The target was a DUF3168 domain-containing protein from Actinomycetes.

Target sequence: MQFAAVRAAIADAARAVTLPAGAAQLTSTGYTPDSVSAPHFFVGEYTVTYDVTFGRGRDEAEFTCRILVGRQDDRAAQLILDAMLSGAGPASLKGAIEAARGAPGQPALGGLADDLHLARVQGYRWYEHAGTQYVGAELIIRVIGDGRT

Starting binder sequence: SDELYEELVDYLNIDLDDPEQSESFLYWLFDMYEQGFLSAERIVRWIRREESFAKVIKENPELKRMYEEVKREAQ

Modelled complex:
Amino acid sequence: MQFAAVRAAIADAARAVTLPAGAAQLTSTGYTPDSVSAPHFFVGEYTVTYDVTFGRGRDEAEFTCRILVGRQDDRAAQLILDAMLSGAGPASLKGAIEAARGAPGQPALGGLADDLHLARVQGYRWYEHAGTQYVGAELIIRVIGDGRT
Amino acid sequence: SDELYEELVDYLNIDLDDPEQSESFLYWLFDMYEQGFLSAERIVRWIRREESFAKVIKENPELKRMYEEVKREAQ
Repeated sequence: MQFAAVRAAIADAARAVTLPAGAAQLTSTGYTPDSVSAPHFFVGEYTVTYDVTFGRGRDEAEFTCRILVGRQDDRAAQLILDAMLSGAGPASLKGAIEAARGAPGQPALGGLADDLHLARVQGYRWYEHAGTQYVGAELIIRVIGDGRT
Repeated sequence: SDELYEELVDYLNIDLDDPEQSESFLYWLFDMYEQGFLSAERIVRWIRREESFAKVIKENPELKRMYEEVKREAQ
């Protein structure tokens, strides 16, 4: 699996999230950035389970991603974050990211993976990033792909 | 209270005098209602706060249909 390309592709997929016209739209990175302009999504640390198919040449990666939302007001920020964590709607990160799964029976992420899945959301709390506080959460994304690339 | 409305408009930096931004924001609010984040009573109260929303709804049959449905549910 080409991990750097997979991380970049997940971040690209997250940018399909839509906020109202005139609002600052979501930005994203395939790596942990030094600083952010909220709202921002990034692909952070990951783990790999090698040979998850017991000799069929597939690995699984589990990416811990983070969404950070500005804190001009905690209630408004939490409402926006809840909409982003929802399973449906124009602001849904799950909807946007899983759209990059592609058609049934086709490779995911433009051929970088076999499949991907947003497994869970966790760590809904305040985060400090480069000395600034945000409200945010972690999204756990599982990707299955070729163990020989 | 309606404090959340003001905080949301400020957070998203919506220019309510711009019909395109008002229309986009109304569609987004109806989506929030459909997803269960807003009650019918709350969205009707929010829409009634702004004269710009009334103008946009009057000129958009889809938004008008959605608004009439929500008003019925708020009763």

The structures and binding effects described here, however plausible, were computed rather than measured.

## Variant 1

The binder changes E7->A and Q21->H were together predicted to improve binding. In the binder's first helix, E7 had formed a salt bridge with target R75 but also lay close to the like charge of target D73. Alanine gave up both the attraction and the repulsion while still touching D73, possibly a favorable trade. H21, in the second helix, met target A21 and G22 as glutamine had. The pair became the incumbent.

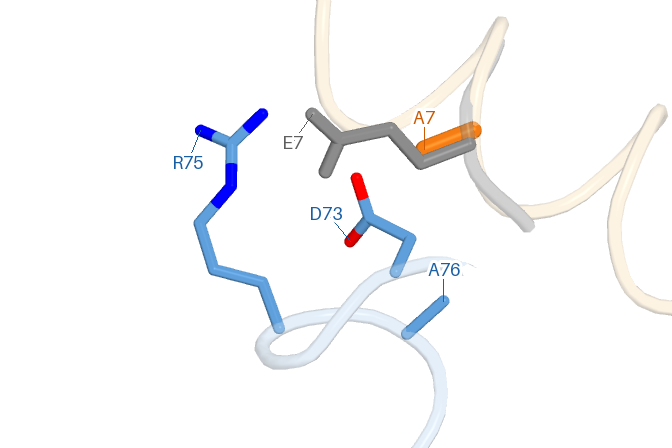
E7->A beside target D73, R75 and A76, with the old side chain in gray, the new one in orange and the target's residues in blue. Each close-up shows one of several predicted models, with close polar atoms joined by dashes; only those that persist from model to model count as bonds in the text.

## Variant 2

With W28->I and Q35->W, both in the second helix, the design was expected to be a much weaker binder. W28 had rested against target P20 and I80, while Q35 had hydrogen-bonded to target S86 and touched A88. The variant could not be placed reliably on the target, so its contacts were unknown. Losing the broad ring at 28, crowding position 35, or both may have been responsible.

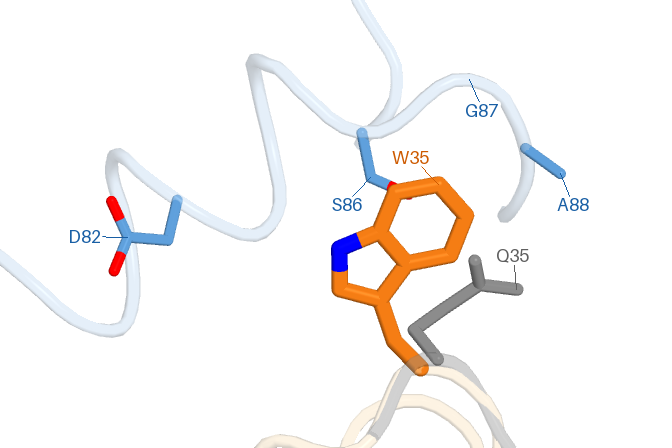
Q35->W near target D82, S86, G87 and A88, with the variant laid onto the earlier design's pose.

## Variant 3

Combining Q35->L with F37->L was predicted to boost binding. L35 replaced the hydrogen bond to target S86 with simple packing and stayed against A88. In the following loop, the smaller L37 kept target D82 and A83 but no longer reached L79 or S86. Leucine may have fitted this edge more comfortably, though the contacts did not explain the gain. Both changes were carried forward.

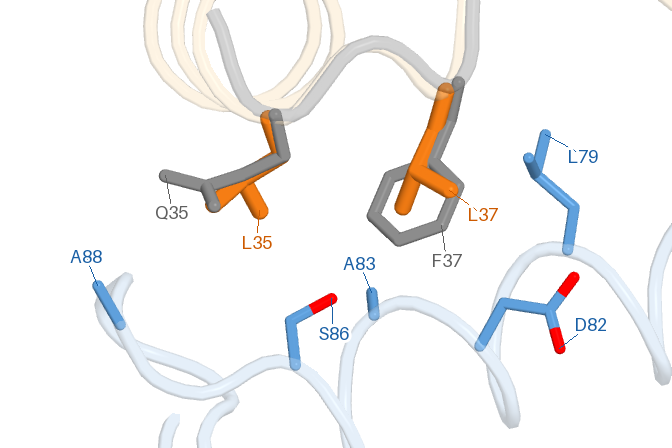
F37->L and Q35->L with target L79, D82, A83, S86 and A88.

## Variant 4

A variant carrying D31->I and M32->N in the second helix was predicted to bind more weakly. I31 touched target P90 just as aspartate had. M32 had lain across target L79 and A83, whereas the shorter, polar asparagine only grazed A83. Withdrawing a nonpolar side chain from this nonpolar patch was the likelier cause, and the incumbent stayed.

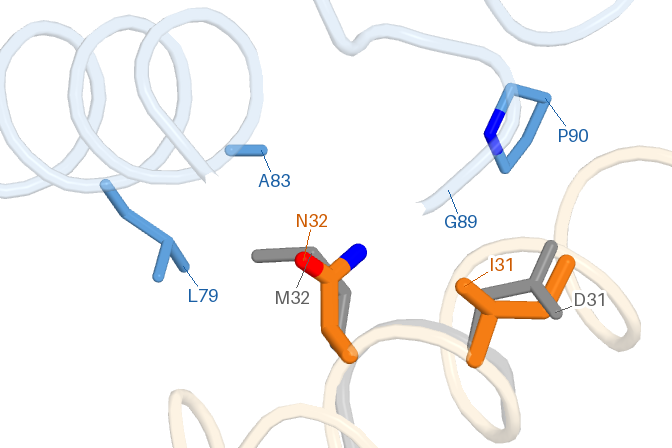
D31->I and M32->N with target L79, A83, G89 and P90.

## Variant 5

L35->F and L37->I were predicted to impair binding severely. The ring at 35 lay against target A88 and G89, having lost S86, and I37 kept target A83 but lost D82. Isoleucine branches closer to the backbone than leucine, so it may have filled this space less well despite being equally nonpolar. Neither change was kept.

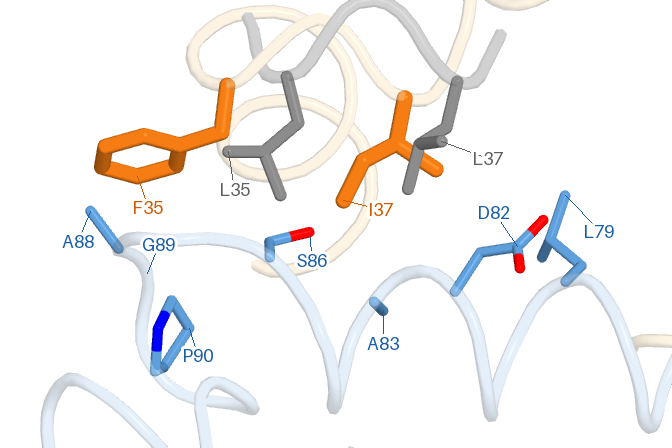
L37->I and L35->F with target L79, D82, A83, S86, A88, G89 and P90.

## Variant 6

The pair Y11->S and L38->H was expected to give a far weaker binder. From the first helix, Y11 had hydrogen-bonded to the backbone of target G70 and nestled among G70, Q72, A76, A77 and I80. Serine kept a hydroxyl but lacked the reach, merely brushing target D73, A76 and I80. Since H38 still met target L79 from its loop, the missing tyrosine probably mattered more.

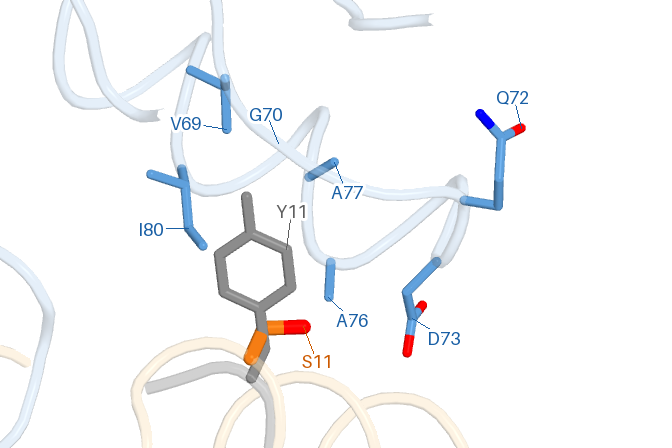
Y11->S with target V69, G70, Q72, D73, A76, A77 and I80.

## Variant 7

I57->V and K64->R were predicted to leave binding essentially unchanged. These positions, in the binder's fourth and fifth helices, had no lasting contact with the target before or after. Both changes also preserved the character of the side chain, which plausibly spared the fold. The incumbent was retained.

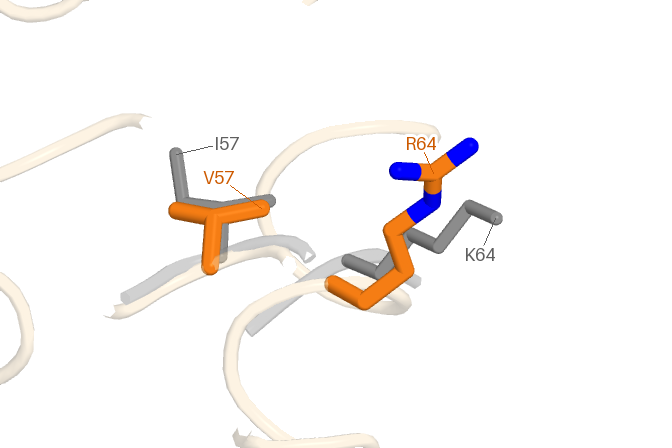
I57->V and K64->R, with no target residue close enough to be drawn.

## Variant 8

Introducing L8->I and S24->V was predicted to diminish binding sharply. L8, in the first helix, had touched target A76, L79 and I80, and isoleucine lost I80. S24, in the second, had hydrogen-bonded to the backbone of target A21; valine, with no hydroxyl, lay against P20 instead. Binder N13 and H21 also lost their hold on target G22. Poorer packing and a loosened grip on this target loop could both have contributed.

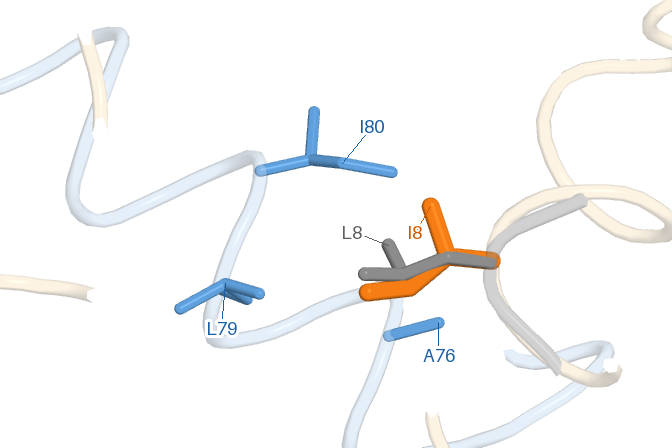
L8->I with target A76, L79 and I80.

## Variant 9

With L12->F and L35->Q, the design was predicted to bind more tightly. F12, in the first helix, kept leucine's contacts with target P20, A23 and I80, including the backbone hydrogen bond with A23, and additionally reached L19. The larger ring seemed to fill this nonpolar site more fully. The restored Q35 touched target S86 and hydrogen-bonded to the backbone of A88, while binder Y11 gained a hydrogen bond to target Q72. This variant became the incumbent.

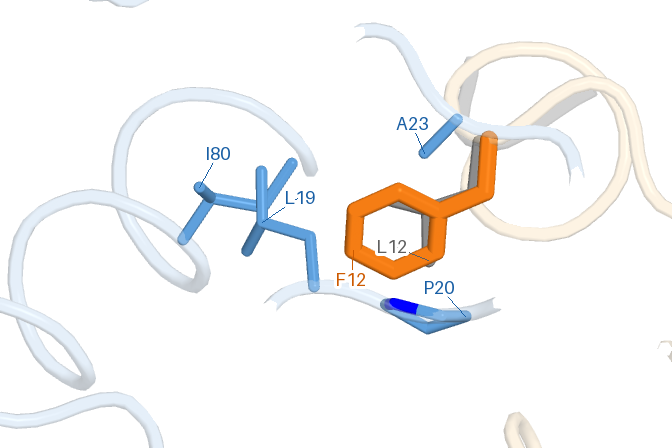
L12->F with target L19, P20, A23 and I80.

## Variant 10

E3->K together with D31->N was predicted to impair binding. Early in the first helix, E3 had formed a salt bridge with target R75; lysine, which shares arginine's charge, made no stable contact. N31 still touched target P90, but binder Q35 lost its hydrogen bond to target A88. Either loss may have counted, and the pair was dropped.

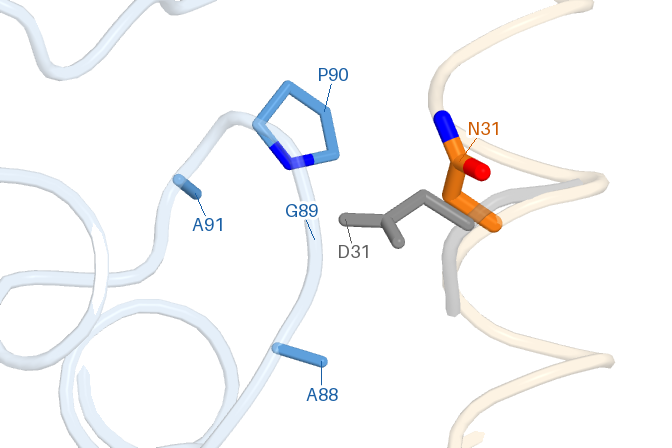
D31->N with target A88, G89, P90 and A91.

## Variant 11

The design bearing E3->L and Q35->S was expected to be a weaker binder. The uncharged L3 lost the salt bridge to target R75 and found nothing in its place. S35 only skimmed target S86 and A88, apparently too short to make glutamine's hydrogen bond to the A88 backbone. The two effects could not be separated.

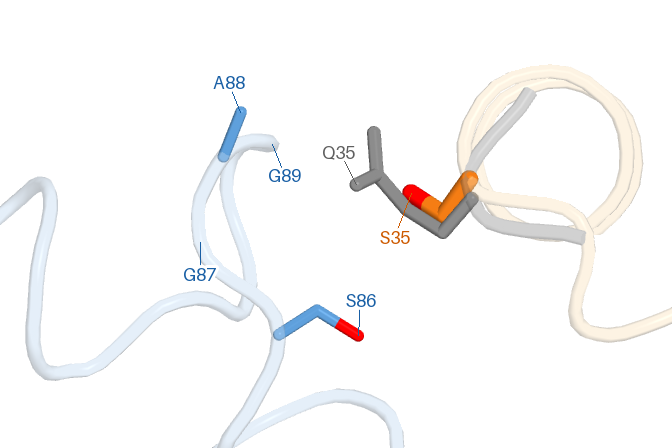
Q35->S with target S86, G87, A88 and G89.

## Variant 12

L4->N and Q35->E were predicted to diminish binding greatly. L4, in the first helix, had leaned on target R75 and A76, whereas the polar asparagine made only glancing contact with R75 and L79. E35 touched target A88 and G89 without the former hydrogen bond, perhaps because a carboxylate cannot donate one as an amide can. Binder W28 also lost target L79, and M32 lost A83.

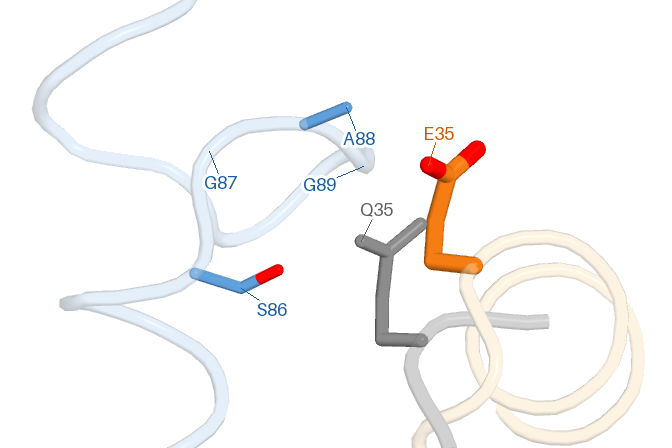
Q35->E with target S86, G87, A88 and G89.

## Variant 13

A variant with Q35->L and L38->R was predicted to bind much more weakly. L35 kept target S86 but lost the hydrogen bond to A88, and R38 scarcely reached target L79, against which leucine had rested. The binder shifted on the target, with Y11 losing target Q72's hydrogen bond and F12 losing L19. Since an earlier incumbent had accommodated L35, the charge introduced beside nonpolar L79 was the stronger suspect.

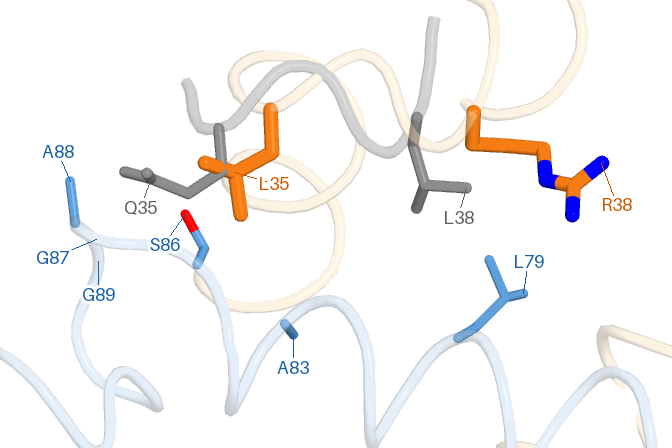
Q35->L and L38->R with target L79, A83, S86, G87, A88 and G89.

## Variant 14

Predicted binding stayed about the same with E3->P and F25->Y. In the second helix, Y25 met target P20 as phenylalanine had, so either ring seemed to serve. P3 had only a faint contact with target R75, suggesting that the salt bridge was dispensable unless tyrosine offset its loss. The incumbent stayed.

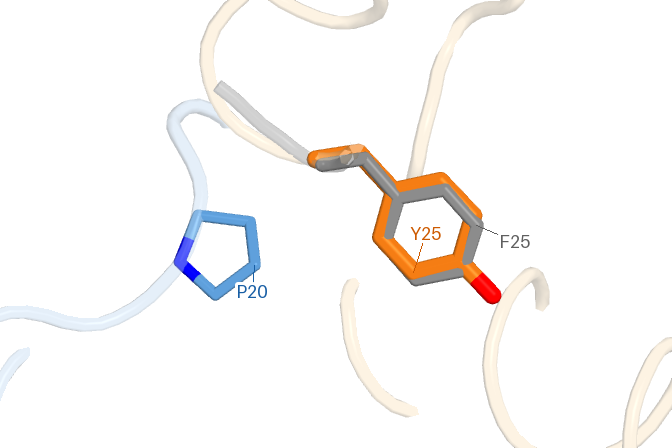
F25->Y beside target P20.

## Variant 15

W28->I paired with Q35->N was expected to produce a far weaker binder. W28 had spanned target P20, L79 and I80, and Q35 had reached S86 and the A88 backbone. As in variant 2, no dependable binding arrangement emerged. The shared W28->I suggested that isoleucine was too small to bridge the target's loop and helix, although position 35 had changed both times too.

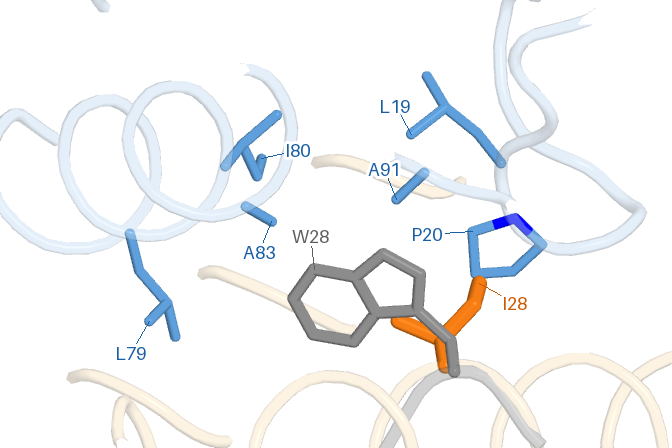
W28->I near target L19, P20, L79, I80, A83 and A91, with the variant laid onto the earlier design's pose.

## Variant 16

The changes L4->M and N13->H were predicted to impair binding heavily. M4 kept leucine's contacts with target R75 and A76, and H13, in the loop after the first helix, remained at the fringe near target G22. These contacts did not explain so large an effect. Indirect losses may have contributed: binder Y11 lost target A77 and the hydrogen bond to Q72, and F12 lost L19.

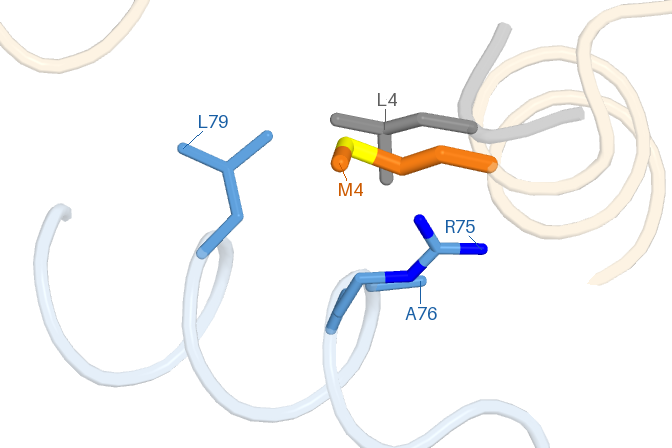
L4->M with target R75, A76 and L79.

## Variant 17

With F12->L and D31->F, the design was predicted to bind more weakly. L12 retained target P20, A23 and I80 but fell short of L19, which binder W28 now touched. F31, for all its bulk, met only target P90, as aspartate had. The result was consistent with a benefit from the ring at 12, without isolating it.

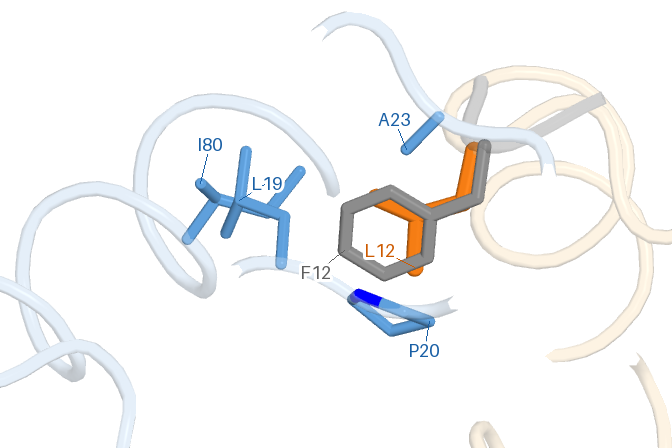
F12->L with target L19, P20, A23 and I80.

## Variant 18

Combining F12->L with L37->I was predicted to diminish binding. L12 again lost target L19. I37 kept target D82 and A83 but lost L79, which L37 touched in the incumbent. Each change had already appeared in another variant predicted to bind more weakly, so both may have contributed.

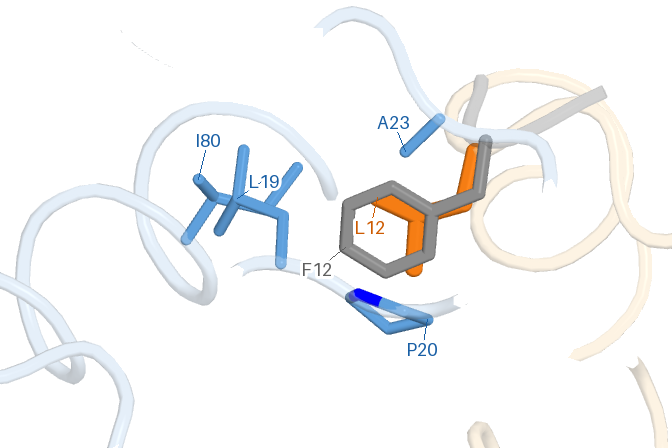
F12->L with target L19, P20, A23 and I80.

## The resulting design

Variant 9 was the best overall and was predicted to bind far more tightly than the starting design, with a confidently modelled interface. It carried E7->A, L12->F, Q21->H and F37->L, with position 35 back at glutamine.

Final binder sequence: SDELYEALVDYFNIDLDDPEHSESFLYWLFDMYEQGLLSAERIVRWIRREESFAKVIKENPELKRMYEEVKREAQ

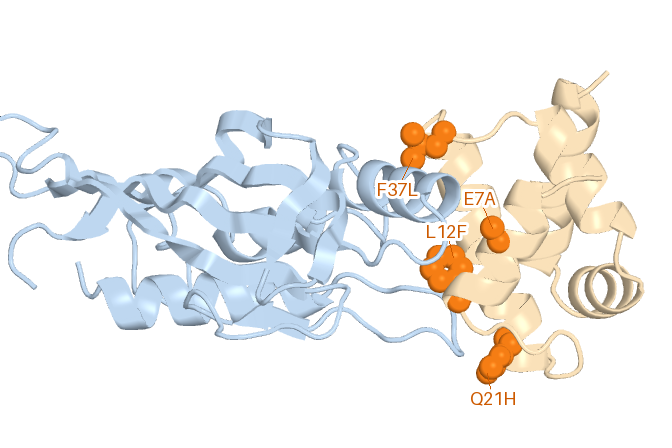
The whole final complex, with the target in pale blue, the binder in pale orange and the side chains that differ from the start as orange spheres.

## What the target wants

The predictions favored a nonpolar, aromatic-rich binder face covering target L19, P20, L79, I80 and A83, although the paired changes made each single assignment an inference. Large rings carried the center: F12 reaching target L19, W28 spanning P20 and I80, and Y11 hydrogen-bonding to G70 and Q72. Leucines at binder positions 4, 8, 37 and 38, with M32, covered the target helix that includes R75 through A83.

At the rim, the predictions favored a small, neutral residue at binder position 7 beside target D73, and a hydroxyl at 24 for the backbone of target A21. Glutamine at 35 suited target S86 and A88, with leucine also workable. Histidine was accommodated at 21, as was either phenylalanine or tyrosine at 25, and the salt bridge from E3 to target R75 appeared optional.

The changes to avoid, on these predictions, were shrinking the rings at binder positions 11, 12 and 28, placing polar or charged side chains at 4, 32 or 38, and substituting isoleucine for leucine at 8 or 37.